User: What is the target?

Model: It is a tissue inhibitor of metalloproteinase from Winogradskyella wandonensis.

User: Here are the sequences, each numbered sequentially rather than by an antibody scheme.

Target: MNDVKTEFKNSDIVLVGKVISKQEIDSEKGKINKFQVKVYRFYKGLNEKKTVAVYSPKGASSCGVNFEIGKVYILYGFEDGVFERYKTGKFAKSETYWTSRCHRNRKYSKQEISLIKKIATN

Starting nanobody: EVQLVESGGGLVQPGGSLRLSCAASGRTDSILKVGWFRQAPGQEREFVALISWYSSRTDYSDSAKGRFTISRDNAKNTVYLQMNSLKPEDTGVYFCAASSVLRPGSLYWGQGTQVTVSS

Folding the sequences together gives this model.
């Protein structure tokens, strides 16, 4: 697991928010979870939206995350645009955000937020 | 980890066809997109095509549109590149690549398979 500085740098969004719903989506390649998150604060990713959808593959080998509905999390997510970067030299903007248990997602903690604020004001 | 193995390359005449295969193994449920790049001698790798793992959304380079088709076999965790109307300028090493929740911002790469279009 990366430290906060490395995780913040590698993420496209960093936020504090409350998980308000969870939807399991079936596909021919397996199941994915779609979480709706009510955003209290963005620390990275200029987004005026009050709610963000965040996806995670459900399979155990994918570091599947299982957020609890009603809980407040610190969330580190990324856009699915890495191929577009290789195509154009620019990271394509996307409204689809992904995360996993292999990232620093955790229940709200003043200690983690303090570290994030220090990094984000740079 | 995710492993990718390409196959199906070879020598073909101009106007001919080839189908490349990319077999994915390991943590395949972590994959988000799979695609193809190619590299001619002395040139940079260039994007050819991609397909989203959990949907059927596809995208193609300008040079591939109308001639190449990317598809997948869900049961085999295998992605295909059907290449038709091949031209000498399509010659190069074709690499399979995958994006994954495991490595945000980077790609897993296969070893490459040679495609040669010549009389």
């Amino acid at each position: 697991m990366n430290d906060v500085k490395t995780e913040f740098k590698n993420s496209d969004i960093v936020l504090v928010g409350k998980v308000i719903s969870k939807q399991e989506i079936d596909s021919e390649k397996g199941k994915i979870n779609k979480f709706q998150v009510k955003v209290y604060r963005f620390y990275k990713g200029l987004n005026e939206k009050k709610t963000v959808a965040v996806y995670s593959p459900k399979g155990a080998s994918s570091c599947g995350v299982n957020f609890e509905i009603g809980k407040v999390y610190i969330l580190y997510g990324f856009e699915d645009g890495v191929f577009e970067r290789y195509k154009t030299g620019k990271f394509a903007k996307s409204e689809t955000y992904w995360t996993s248990r292999c990232h620093r997602n955790r229940k709200y903690s003043k200690q983690e937020i303090s570290l994030i604020k220090k990094i984000a004001t740079n | 980890e995710v492993q990718l193995v390409e196959s199906g390359g070879g020598l073909v005449q101009p106007g001919g066809s080839l189908r490349l295969s990319c077999a994915a193994s390991g943590r395949t449920d972590s994959i988000l997109k799979v695609g193809w790049f190619r590299q001619a001698p002395g040139q940079e790798r260039e994007f050819v095509a991609l397909i989203s793992w959990y949907s059927s959304r596809t995208d193609y380079s300008d040079s591939a549109k109308g001639r190449f088709t990317i598809s997948r076999d869900n049961a085999k965790n295998t992605v295909y590149l059907q290449m038709n109307s091949l031209k000498p300028e399509d010659t190069g090493v074709y690499f399979c690549a995958a994006s994954s929740v495991l490595r945000p911002g980077s790609l897993y790469w296969g070893q490459g398979t040679q495609v040669t279009v010549s009389s």

Where is the site?

Model: It spans the target's Asp80 to Lys87 stretch, which is mostly helical, loops around Lys29 and Ser61, and a patch including Phe78, Trp98 and His103. All structures and binding outcomes here are computed, not measured.

User: In CDR3, binder Leu102 grazes target Ser61, Cys63 and Cys102, while binder Gly105 makes a backbone hydrogen bond to target Arg85. What does L102I/G105K do to predicted affinity?

Model: It raises it, and this mutant becomes the parent sequence. Lys105 keeps the backbone bond, meets target Asn10 and forms a salt bridge with target Asp12; Ile102 only brushes target His103. The charge pair probably helps, though neither substitution is tested alone.

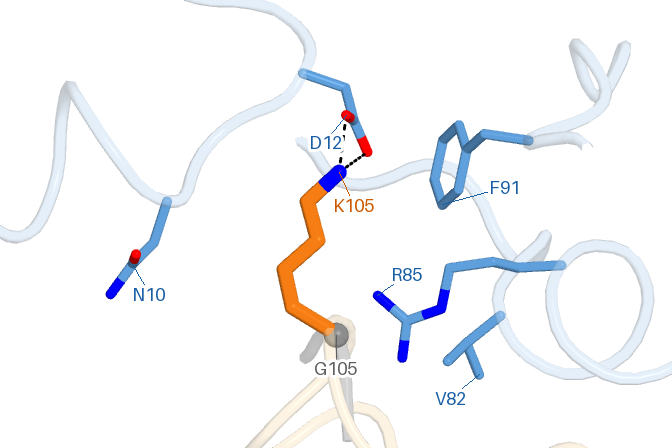
G105K near target Asn10, Asp12 and Arg85, with the old side chain gray, the new one orange and target residues blue. The close-ups each come from a single predicted structure, whose polar contacts are dashed; the text follows the consensus of the predictions, so the two can differ.

User: Binder Ser100 has no lasting contact, and binder Pro104 rests on target Phe78. Does S100T/P104V make a better predicted binder?

Model: Yes, and both substitutions carry forward. Thr100 skims target Phe78, while Val104 lies against target Asn10, Phe78 and His103. Branched valine may fill this patch better, but either change could be responsible.

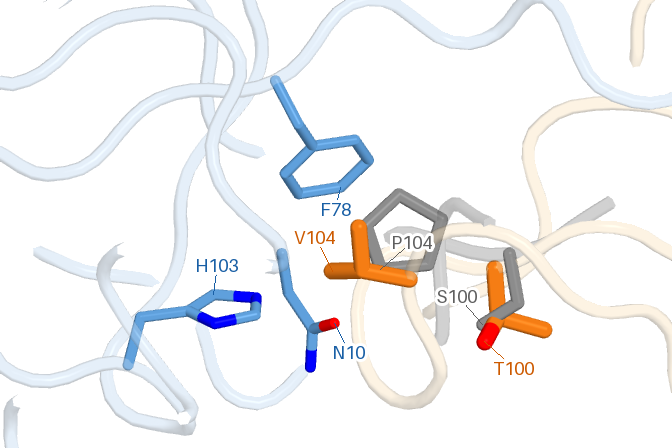
S100T/P104V with target Asn10, Phe78 and His103.

User: Binder Val101 sits against target Pro57, Phe78, Trp98 and Ser100, with backbone hydrogen bonds to target Ser100 and His103. True or false: V101L strengthens predicted binding.

Model: False; it weakens. Leucine loses target Phe78 and the bond to target Ser100, and some CDR1 contacts disappear too. This hydrophobic spot seems to suit the shorter valine, which stays.

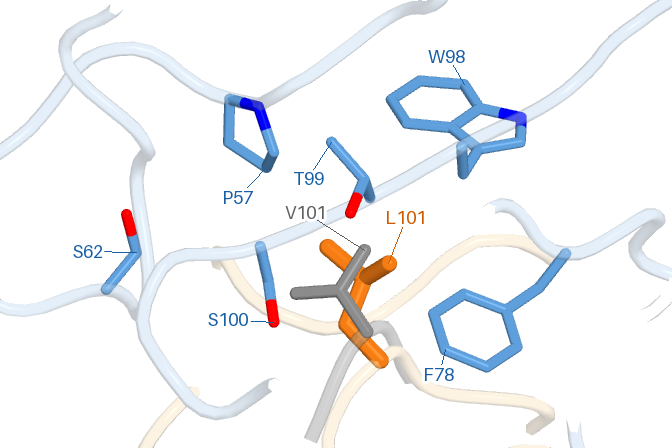
V101L among target Pro57, Phe78, Trp98 and Ser100.

User: In CDR1, binder Lys33 touches target Asp80 and Phe83, hydrogen-bonds to the Asp80 backbone and forms a salt bridge with target Glu84. How does K33R affect predicted affinity?

Model: It increases it, so Arg33 joins the parent sequence. Arginine keeps those partners and adds a salt bridge to target Asp80, although binder Leu32 leaves target Phe78. Its broad guanidinium group probably spans the acidic side chains better than lysine's amine.

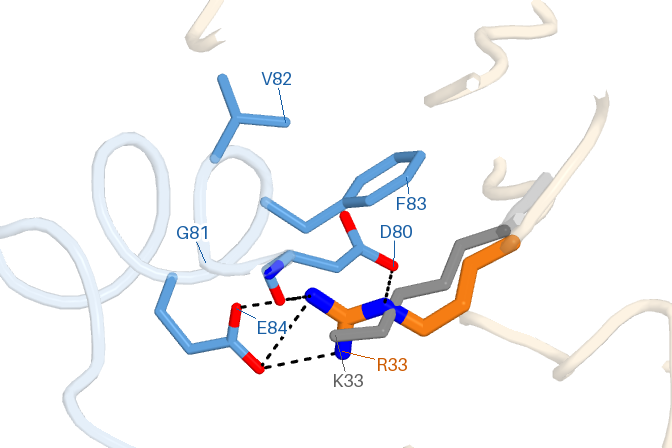
K33R beside target Asp80, Phe83 and Glu84.

User: Binder Leu50, in CDR2, leans on target Phe83. Is L50F expected to make a better binder?

Model: No, a worse one. Phe50 still meets target Phe83, and binder Phe47 even gains contact with target Phe83 and Tyr86. The contacts do not explain the decline.

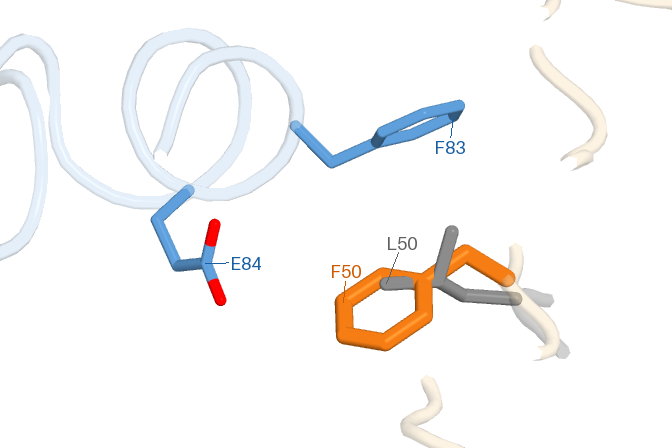
L50F with target Phe83 and Glu84.

User: Binder Lys105 now pairs with target Asp12 and touches target Phe91. True or false: K105F strengthens modelled binding.

Model: False; it gets weaker. Phe105 contacts target Asn10 instead. An uncharged ring cannot form the salt bridge, which suggests that positive charge is useful here.

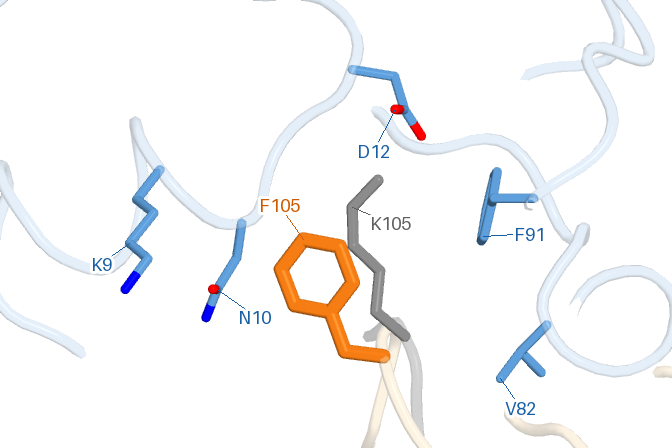
K105F near target Asn10, Asp12 and Phe91.

User: In CDR2, binder Tyr54 lies across target Ser27, Lys29, Gly30, Ile32 and Pro57. Binder Ser99 hydrogen-bonds to target Asp80 and touches target Phe83. What does Y54G/S99R do to affinity?

Model: Predicted affinity falls sharply, and no reliable complex emerges. Removing the ring could leave a gap, or arginine could crowd the helix; their effects cannot be separated.

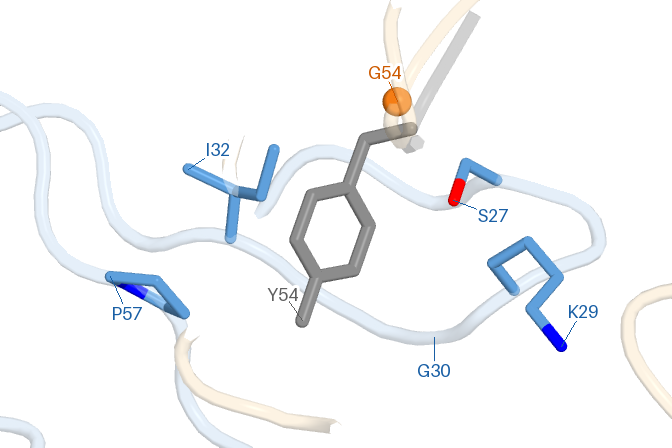
Y54G laid onto the parent's pose, with target Ser27, Lys29, Ile32 and Pro57.

User: Binder Asp29 nestles against the target's Gly59 to Ser62 loop, hydrogen-bonding to its Ala60 and Ser61. Binder Leu50 touches target Phe83. Does D29Y/L50I make a better predicted binder?

Model: No, a far worse one. Ile50 retains target Phe83, but Tyr29 keeps only part of the hydrogen bonding, and neighboring CDR1 residues lose their hold on the loop. Compact aspartate plausibly fits this polar loop better, though L50I may contribute.

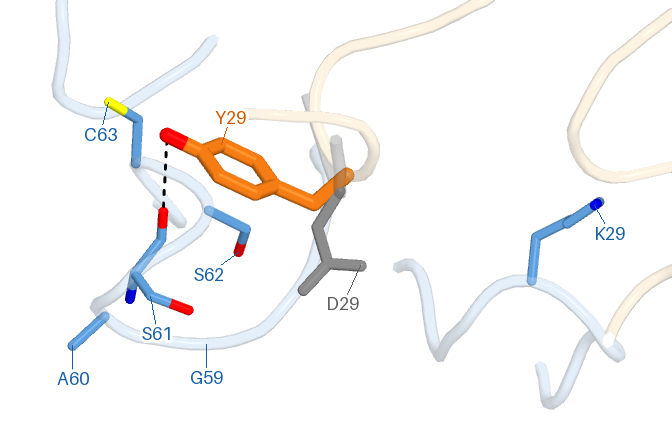
D29Y against target Gly59, Ala60, Ser61 and Ser62.

User: Binder Tyr54 covers the patch around target Gly30 and Pro57. True or false: Y54R strengthens binding.

Model: False; predicted binding is much weaker. Arg54 reaches target Ser27, Lys29 and Ile32 but misses Gly30 and Pro57. A flexible, charged chain is probably a poor replacement for a flat ring, especially beside a lysine.

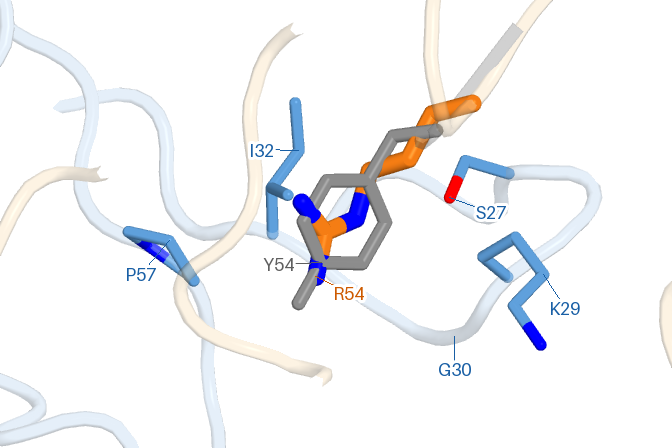
Y54R with target Ser27, Lys29, Gly30, Ile32 and Pro57.

User: Binder Arg33 bridges target Asp80 and Glu84. What happens to computed affinity with R33Q?

Model: It drops steeply. Gln33 retains only packing against target Phe83, and binder Leu32 and Ser99 lose interactions with target Asp80. Neutral glutamine apparently cannot stand in for a cation at this acidic patch.

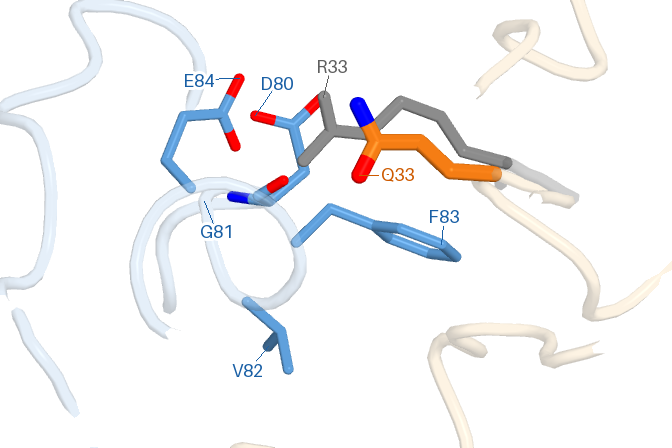
R33Q beside target Asp80, Phe83 and Glu84.

User: Binder Ala97 touches target Phe83, as does the salt-bridging binder Arg33. Does R33H/A97S improve the binder?

Model: No, it is predicted to be much worse, with no dependable placement on the target. Histidine is shorter and mostly neutral, while serine adds polarity beside an aromatic ring. Either could hurt.

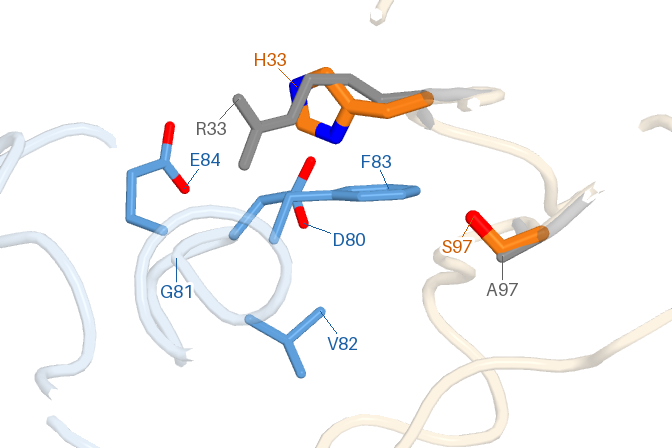
R33H/A97S laid onto the parent's pose, with target Asp80, Phe83 and Glu84.

User: Binder Ala98, in CDR3, only grazes target Phe83. True or false: A98Q strengthens predicted binding.

Model: False; it weakens. Gln98 makes similarly marginal contact, while binder Thr28 and Asp29 lose hydrogen bonds to target Ser61. The larger side chain may disturb CDR1 indirectly.

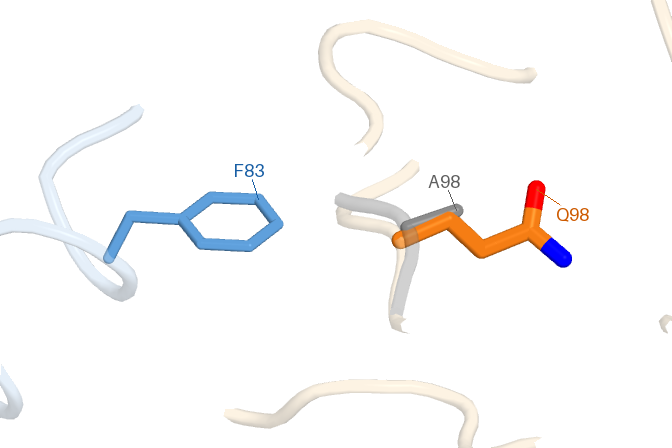
A98Q near target Phe83.

User: Binder Leu107, also in CDR3, rests on target Val82, Phe83 and Tyr86. What does L107R do to affinity?

Model: It greatly reduces predicted affinity, leaving the binding arrangement uncertain. Putting a charge against this hydrophobic helix face is probably costly.

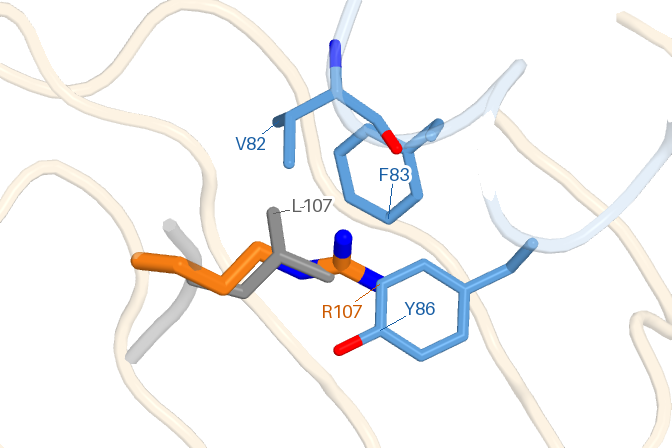
L107R laid onto the parent's pose, with target Val82, Phe83 and Tyr86.

User: Binder Val34 scarcely reaches target Phe83, while binder Tyr54 covers the patch around target Gly30. Does V34F/Y54N give a better predicted binder?

Model: No, a much poorer one. Phe34 remains peripheral, and Asn54 merely brushes target Ser27, Glu28 and Trp98. Lost aromatic packing would fit the other Tyr54 mutants, although the bulk of Phe34 may also matter.

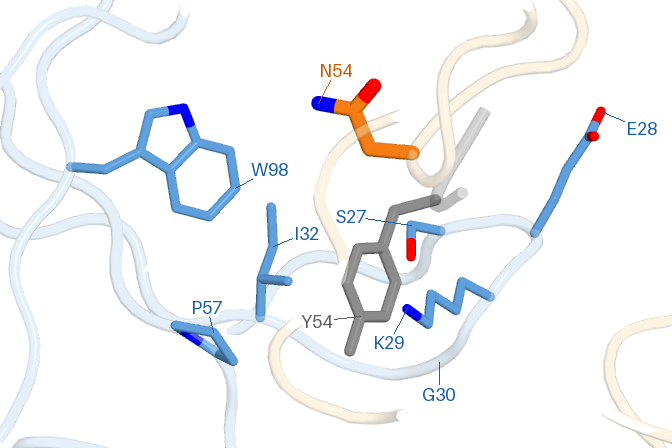
Y54N with target Ser27, Glu28, Gly30 and Trp98.

User: Binder Arg33 pairs with target Asp80 and Glu84, and binder Ser106 skims target Val82. True or false: R33N/S106R strengthens binding.

Model: False; modelled binding is far weaker. Asn33 keeps only target Phe83, and Arg106 hardly engages target Val82. The missing salt bridges are a likely cause, as with R33Q, but Arg106 could share the blame.

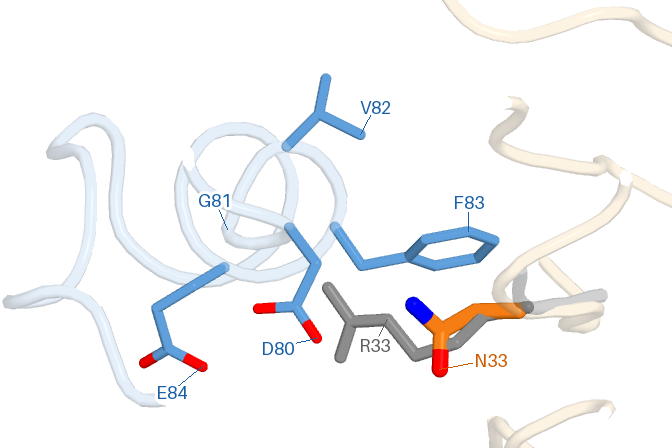
R33N beside target Asp80, Phe83 and Glu84.

User: Binder Gly35, in CDR1, makes faint contact with target Phe83. How does G35S change predicted affinity?

Model: It lowers it severely, and there is no trustworthy complex to inspect. Glycine may leave room for the target's ring that even serine would obstruct.

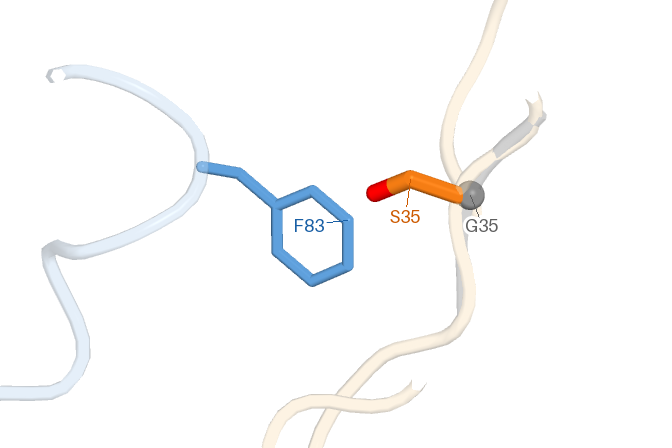
G35S laid onto the parent's pose, with target Phe83.

User: Binder Ser99 hydrogen-bonds to target Asp80 and lies against target Phe83. Does S99N make a better binder?

Model: No, predicted binding is essentially unchanged, so the parent sequence keeps serine. Asn99 preserves the hydrogen bond and touches target Val82 instead of Phe83. Gains and losses elsewhere seem to balance.

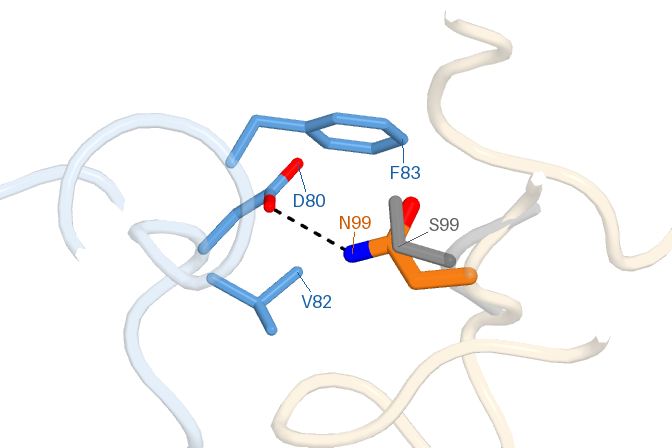
S99N with target Asp80, Val82 and Phe83.

User: Binder Arg33 engages target Asp80 and Glu84, and binder Tyr54 reaches from target Ser27 to Pro57. True or false: R33N/Y54R strengthens predicted binding.

Model: False; it becomes much weaker. Asn33 hydrogen-bonds to target Asp80, and Arg54 to target Ser27 and the Gly30 backbone. These bonds apparently cannot make up for the salt bridges and ring packing.

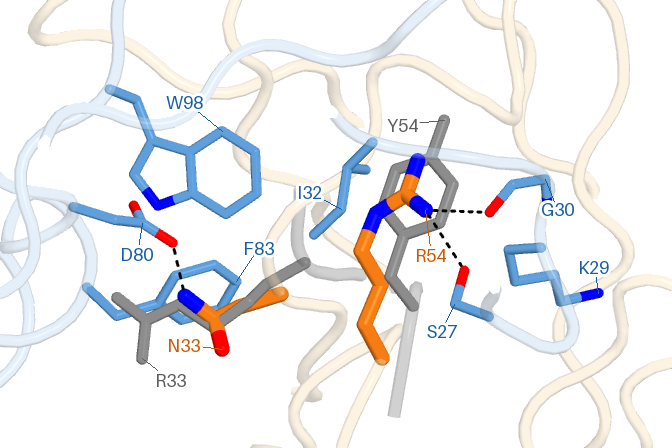
R33N/Y54R with target Ser27, Gly30, Ile32, Asp80 and Phe83.

User: Which design comes out best overall?

Model: The one carrying K33R/S100T/L102I/P104V/G105K. It is predicted to bind far better than the starting nanobody, with a confidently modelled interface.

Final sequence: EVQLVESGGGLVQPGGSLRLSCAASGRTDSILRVGWFRQAPGQEREFVALISWYSSRTDYSDSAKGRFTISRDNAKNTVYLQMNSLKPEDTGVYFCAASTVIRVKSLYWGQGTQVTVSS

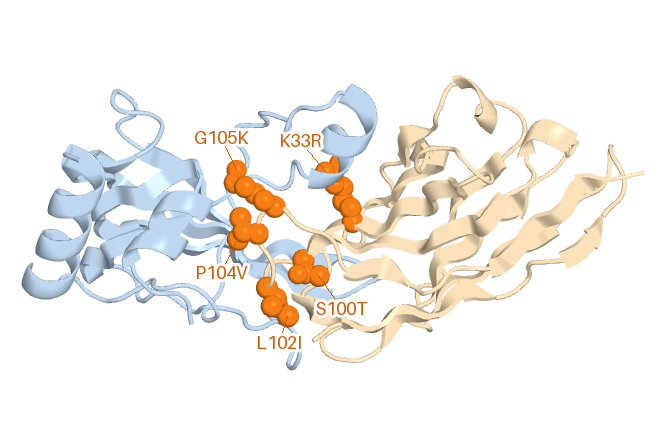
The whole final complex, with the target pale blue, the binder pale orange and side chains that differ from the start as orange spheres.

User: What does this target want from a binder?

Model: The predictions favor positive charges facing its acids: arginine at binder position 33 for target Asp80 and Glu84, and lysine at 105 for target Asp12.

They also favor closely fitted hydrophobic residues. Binder Leu50 and Leu107 meet the helix around target Phe83, alongside the untested framework residues Phe37 and Trp109. Binder Val101 and Val104 cover the target Phe78 patch, though Val104 is tested only together with Thr100.

At the target's loops, the preferred side chains are aromatic tyrosine at binder position 54 and probably hydrogen-bonding aspartate at 29. Binder position 99 accepts serine or asparagine, both bonding to target Asp80.

The predictions argue against removing the charge at binder position 33 or 105, replacing the ring at 54, putting arginine at 107, or adding bulk at 35, 50, 98 or 101. Even a position with little direct contact may need to stay small.